Side-chain changes in a minibinder modelled against a phage repressor domain

The site posed the problem of covering a patch of leucine, methionine and aromatic side chains while accommodating the charged residues and exposed backbone around it. The target was a bacteriophage CI repressor N-terminal domain-containing protein from Micrococcales, possibly represented by just one domain, and the binder was a helical protein of 88 residues.

Target sequence: MTYLEQLRSNIGAEIGRRGLTYQAAAEALGISKGTFSAKLHGRVQRSSRASFRLDELMRLARWLGVPFSTLVAGFDEAELLEDELVSAS

Starting binder sequence: SELTVEELAKLLRSAGQSFLVNMLIIIKEEIEEAEEEEEEESEEDKRELIEILEALIEELREAEKNNRGVSSRFFDRVVSLYRYLIKQ

Backbone model:
């Protein structure tokens, strides 16, 4: 599984954990729901970008209330962060 | 609005080396997907920048494996690539 696949999966998981919608996420980024869905699934569209830009990821992290480093972490990095939080609690 | 060069520079310095590869991959994807605007010259420059970024990603991964840091020149190169991207 590539890093970009991991990133998209993590974004979807964070939205789902909070009971939020793709429509709300798209609004937070200022793009259409269709464009957000394309970015989230890594689909190439004729007239739109198929991946999240760095500024879009920063906006998502702020909107979700998640640290930017956590949002963009790969699975191994995310596991380390989760382990530290569980150990501290 | 789009991330400024100054905001990127601050983010890169604060991100720590463990996340730099992830950020470079995101930037590389951003460059690869930038709309072609005008000229074939721009496409050649884009290809050249992607090759440089791929080399930087590889160098950073090797540095992480060997527990080495990267130079300030590395960050200057990343900022320069991003400045190119946002001018597109």

All structures were computed, and every effect on binding was judged from a prediction model's assessment of the interface, not measured. At the start, the binder's second helix supplied most of the contacts, with Ile26 lying among target Tyr3, Leu7, Leu54, Leu57 and Val72, while its first helix reached target Met58 and Phe68. Each variant was built from and compared with the parent, the best design up to that point.

The Phe19Leu variant ranked better than the starting design and became the parent. In the binder's second helix, Phe19 had rested against target Ser69, whereas leucine reached both Ser69 and Phe68. The smaller, branched side chain probably fitted beside the target's aromatic ring more readily than a rigid ring of its own did.

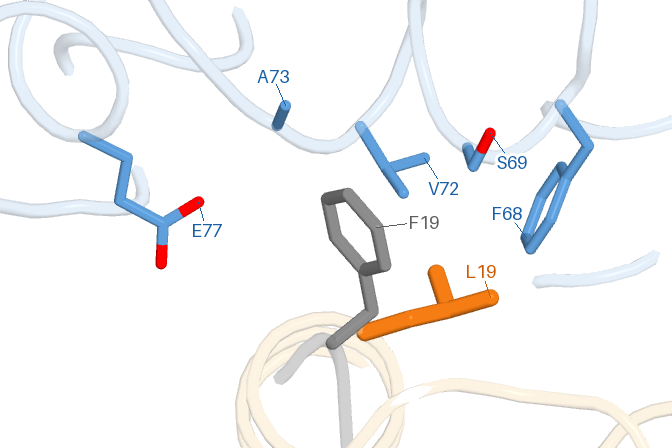
Phe19Leu near target Phe68, Ser69 and Val72, with the old side chain in gray, the new one in orange and target residues in blue. In every panel, a dashed line is a polar contact in that particular model; some don't hold up in repeat predictions, and the text doesn't count them.

Glu33Leu was predicted to be severely damaging and was discarded. Glu33, farther along the second helix, had lain against target Ala50 and Ser51, hydrogen bonding to the backbone of both and to the serine side chain. With leucine, the binder could not be placed reliably. A hydrocarbon side chain cannot accept hydrogen bonds, so the mutation probably removed a polar anchor on this target loop.

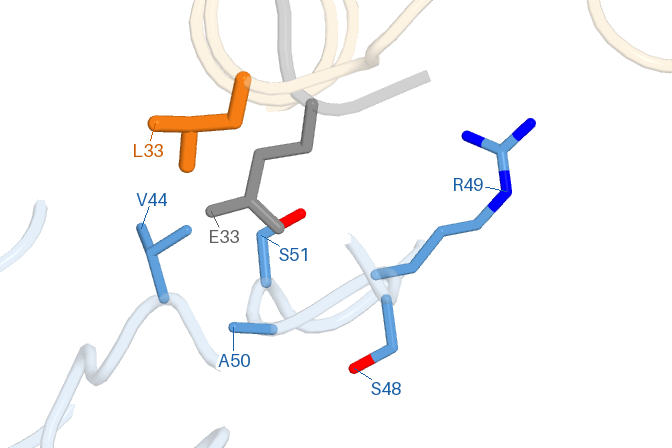
Glu33Leu overlaid on the parent's pose, beside target Arg49, Ala50 and Ser51.

Ser1Trp gave a poorer predicted binder, and serine was retained. At the binder's amino terminus, Ser1 had only grazed target Asp55 and Arg59, and the tryptophan variant had no dependable binding geometry. A bulky indole may have been awkward at this charged rim, although such faint original contacts explained little.

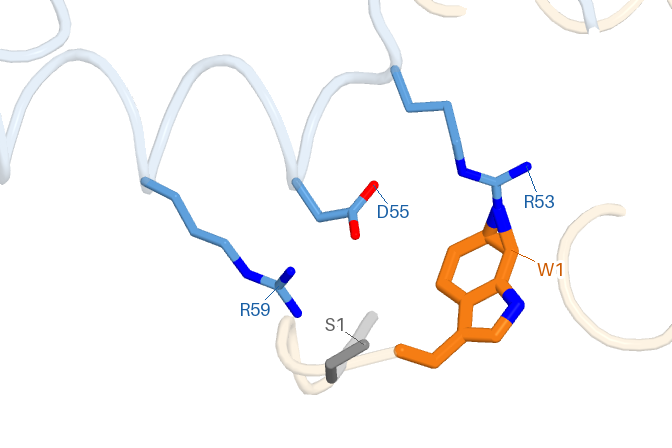
Ser1Trp with target Arg53, Asp55 and Arg59.

Glu2Asp was predicted to be tolerated, ranking about level with the parent, and was not adopted. Both acids, at the start of the binder's first helix, merely brushed target Asp55. Elsewhere, binder Leu19 lost contact with target Phe68, and binder Glu33 lost its hydrogen bond to the backbone of target Ala50. Shortening a peripheral side chain while keeping its charge apparently mattered little.

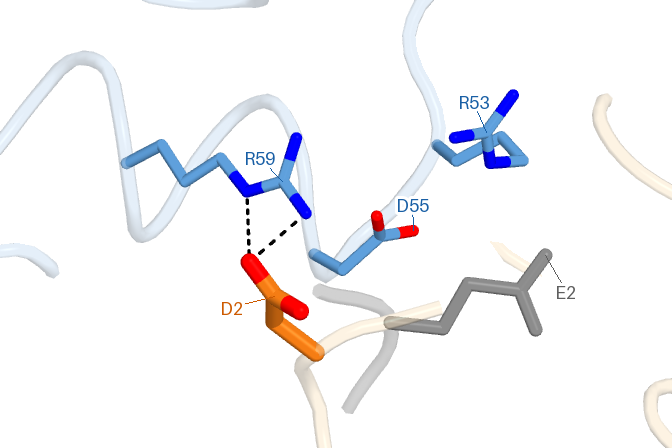
Glu2Asp with target Arg53, Asp55 and Arg59.

Predicted affinity decreased sharply with Tyr82Asp, which was rejected. Tyr82, in the binder's fourth helix, had made only marginal contact with target Leu54, yet the aspartate variant could not be docked with confidence. That contact alone hardly accounted for so large an effect. The tyrosine may have supported the binder's own helical bundle, or a carboxylate may have been unwelcome beside the target's nonpolar patch.

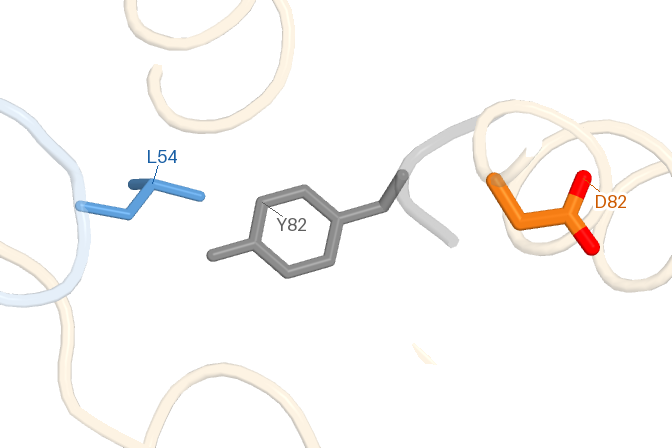
Tyr82Asp superimposed on the parent's pose, next to target Leu54.

The Met23Phe variant ranked far worse and was set aside. Met23, in the binder's second helix, had fitted against target Leu54 and Phe68, but no convincing arrangement of the complex emerged with phenylalanine. Both side chains are nonpolar, which suggested a problem of shape: a broad, rigid ring may not have fitted the space that methionine occupied.

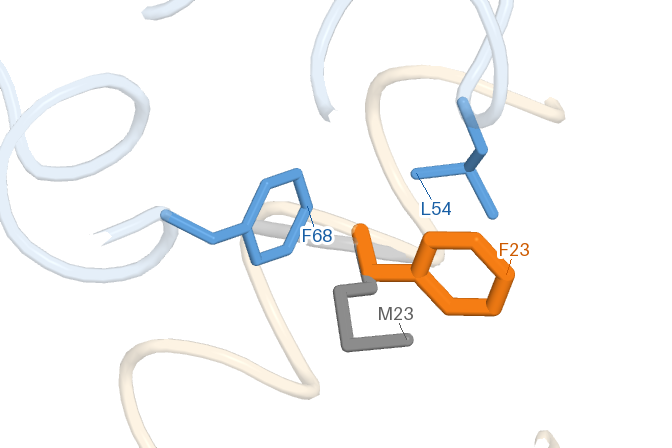
Met23Phe laid onto the parent's pose, with target Leu54 and Phe68.

Met23Ile was a better predicted binder and was carried forward. Isoleucine preserved the contacts with target Leu54 and Phe68. Nearby, binder Leu19 gained contact with target Val72, although binder Glu33 lost its packing against target Ser51 and its hydrogen bond to the Ala50 backbone. Taken with the phenylalanine result, this suggested that the position suited a compact aliphatic group, which could cover the same surface with less flexibility than methionine.

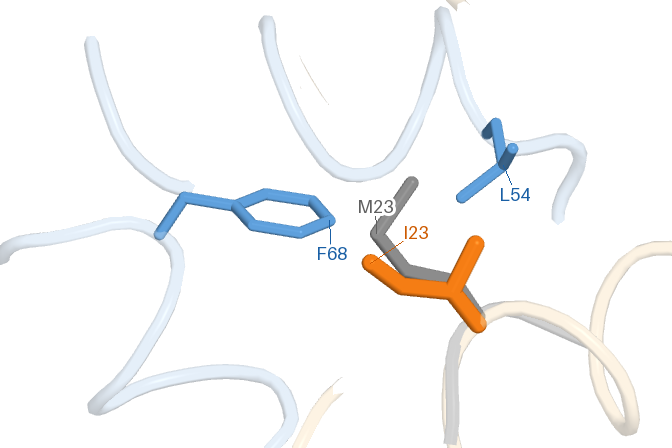
Met23Ile with target Leu54 and Phe68.

Leu11Ile left predicted affinity essentially unchanged, so the parent kept leucine. From the binder's first helix, Leu11 had touched target Phe68, and isoleucine touched Met58 as well. The two isomers are similar in size and hydrophobicity, and the added contact brought no evident benefit.

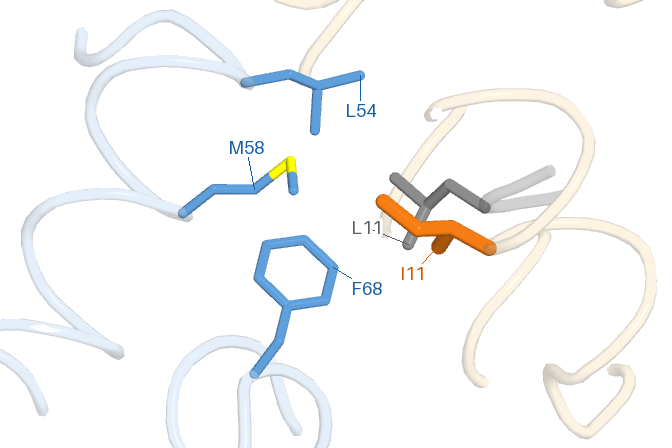
Leu11Ile with target Leu54, Met58 and Phe68.

Gly69Pro was predicted to be advantageous and joined the parent. Neither residue at this binder loop position made steady contact with the target, but the binder shifted in the complex. In its first helix, Thr4 came against target Asp55, and Glu7 met target Met58 and formed a salt bridge with target Arg62. Meanwhile, binder Leu3 left target Leu54 and Met58, and binder Leu19 left target Val72. Proline restricts the backbone far more than glycine does, so a stiffer loop may have altered how the helices were presented. Any such benefit was indirect.

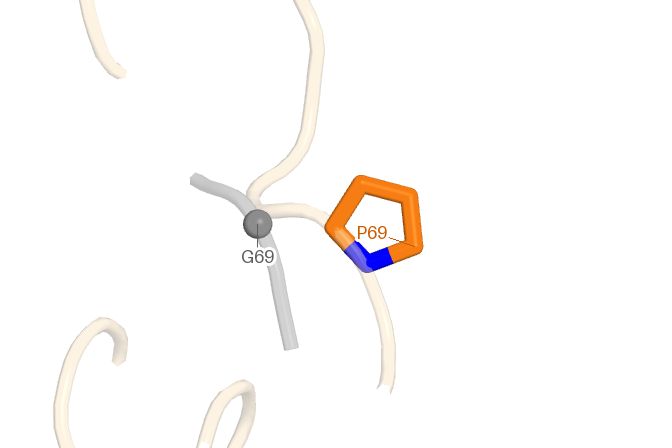
Gly69Pro in the binder, with no target residue near enough to be drawn.

With Lys28Arg, predicted affinity increased, and this variant became the parent. Neither lysine nor arginine at this position in the binder's second helix held a consistent contact with the target. The mutation kept the positive charge and introduced a guanidinium group able to donate more hydrogen bonds, but the contacts did not explain the gain.

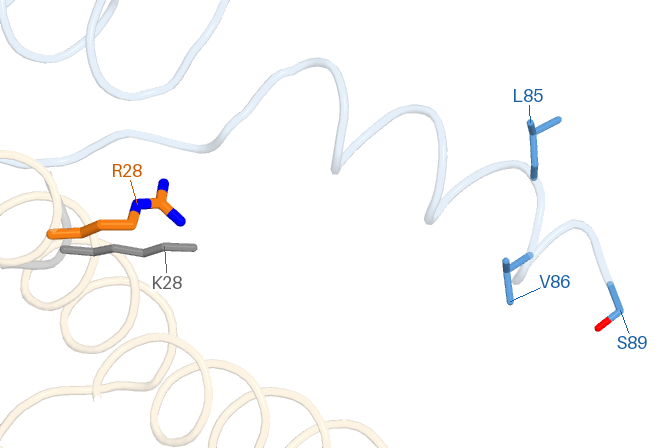
Lys28Arg with target Leu85, Val86 and Ser89.

The Asn22Val variant ranked worse and was dropped. Asn22, in the binder's second helix, had leaned on target Tyr3 and hydrogen bonded to the backbone of target Val72 and Gly74. Valine touched Tyr3 and Val72 but could form neither bond. The binder moved, bringing its Ser18, Val21 and Ile25 against target Glu77, Leu81 and Leu80, respectively, while its Ile25 lost target Tyr3 and its Ile26 lost target Leu7. The new contacts apparently did not compensate for an amide that had helped set the position of the helix.

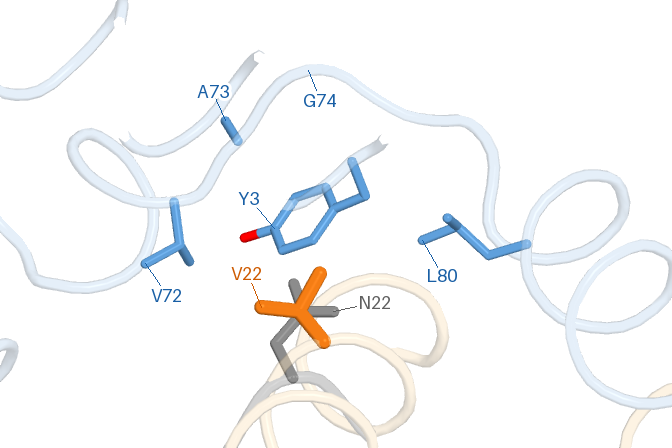
Asn22Val with target Tyr3, Val72 and Gly74.

Leu19Lys produced a much poorer predicted binder and was not kept. Binder Leu19 had nestled against target Phe68 and Ser69, whereas lysine touched Ala73 instead and the binder was displaced. A charged amine is costly to remove from water, which probably made it a poor occupant of the space beside the target's phenylalanine.

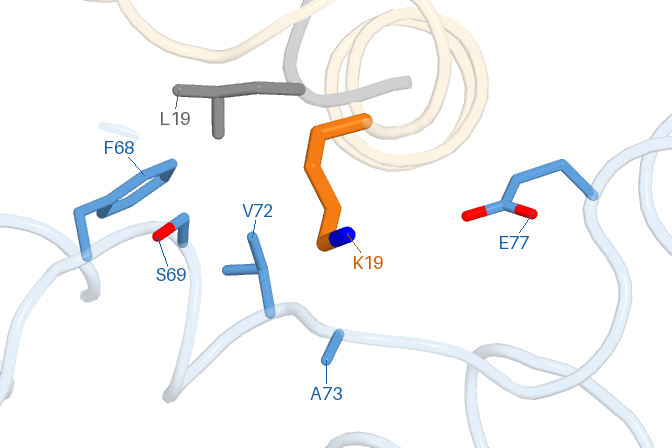
Leu19Lys with target Phe68, Ser69 and Ala73.

Leu11Ile, made this time in the parent that carried Pro69 and Arg28, ranked about the same as that parent and was not retained. Leucine and isoleucine each contacted target Phe68. Binder Leu19 lost its own contact with that ring, and binder Asn22 lost its hydrogen bond to the backbone of target Gly74, without a clear net effect. Position 11 thus accepted either isomer in both backgrounds.

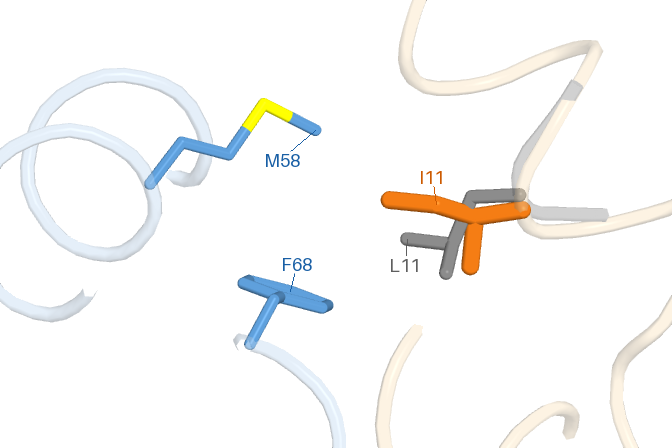
Leu11Ile with target Met58 and Phe68.

Predicted affinity fell with Leu19Asn, leaving the parent in place. Asparagine stayed against target Ser69 and hydrogen bonded to its backbone, but gave up leucine's contact with target Phe68. As the binder shifted, its Leu3 reached target Leu54, Asp55 and Met58. However, binder Thr4 lost target Asp55, binder Leu8 lost target Leu54, and the salt bridge from binder Glu7 to target Arg62 broke. Leucine had now outranked phenylalanine, lysine and asparagine, and it alone had reached Phe68, suggesting that a well-fitted nonpolar contact mattered more here than an added hydrogen bond.

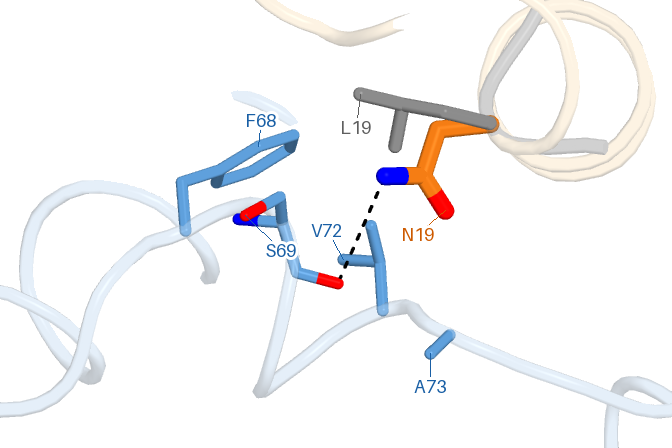
Leu19Asn with target Phe68, Ser69 and Val72.

Ile25Asn was predicted to be highly damaging and was rejected. From the binder's second helix, Ile25 had covered target Tyr3 and Leu4, whereas asparagine reached only Tyr3. The binder changed position, and its Asn22 lost the hydrogen bond to the backbone of target Gly74. A short polar amide was probably unable to shield this hydrophobic end of the target's first helix.

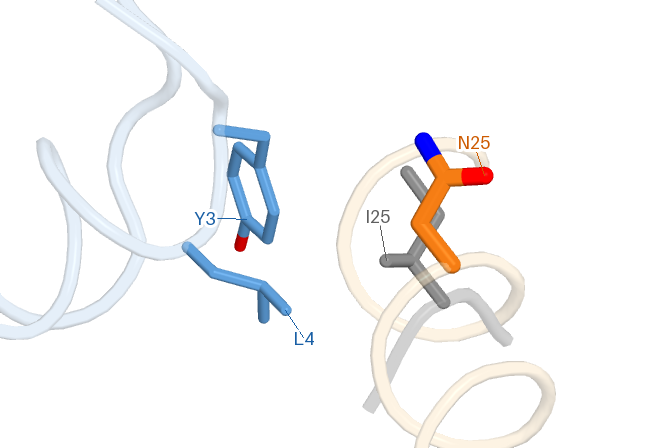
Ile25Asn with target Tyr3 and Leu4.

Asn22Phe ranked far worse, and asparagine was retained. The ring contacted target Tyr3, Leu7, Val72 and Phe75 but forfeited the hydrogen bonds to the backbone of Val72 and Gly74. In the altered complex, binder Leu11, Ser18 and Val21 gained target Met58, Glu77 and Leu81, respectively, while binder Ile23, Ile25 and Ile26 lost target Phe68, Leu4 and Leu7. As with valine, the loss of the amide probably outweighed the new nonpolar contacts, and the larger ring may also have pushed neighboring side chains off their partners.

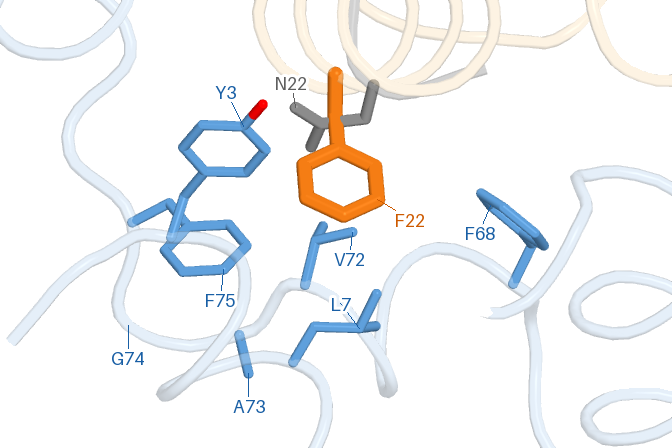
Asn22Phe with target Tyr3, Leu7, Val72, Gly74 and Phe75.

The best design overall combined Phe19Leu, Met23Ile, Lys28Arg and Gly69Pro. It ranked far better than the starting design, and its interface was predicted with confidence.

Final binder sequence: SELTVEELAKLLRSAGQSLLVNILIIIREEIEEAEEEEEEESEEDKRELIEILEALIEELREAEKNNRPVSSRFFDRVVSLYRYLIKQ

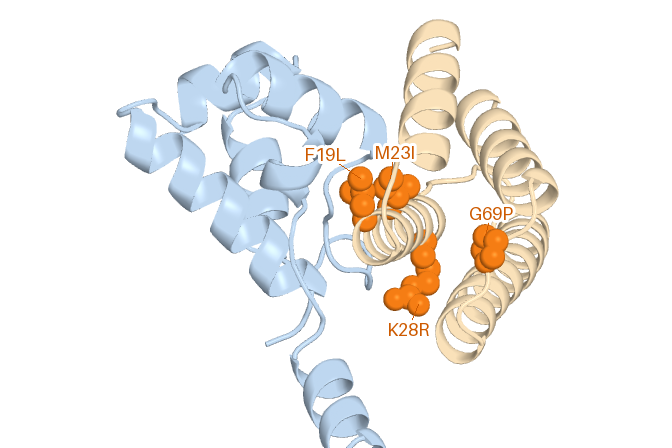
The final complex, with the target in pale blue, the binder in pale orange and the side chains that differ from the start as orange spheres.

The predictions favored a binder that laid medium-sized aliphatic side chains across the target's hydrophobic patch: leucine at 19 and isoleucine at 23 against target Phe68, leucine or isoleucine at 11 beside the same ring, and isoleucine at 25 over target Tyr3 and Leu4. Binder Leu8, Ile26 and Ile27 completed this surface around target Leu54, and salt bridges joined binder Glu7 to target Arg62 and binder Arg61 to target Glu79, though none of these binder positions was varied. Where the target exposed backbone, the predictions favored polar partners, namely binder Asn22 for target Val72 and Gly74, and binder Glu33 for the target loop at Ser51. They also favored keeping binder Tyr82 and, for less clear reasons, using Pro69 and Arg28. The changes to avoid, by the same predictions, were phenylalanine at 19 or 23, polar or charged groups at 19 or 25, nonpolar replacements at 22 or 33, aspartate at 82 and tryptophan at the amino terminus.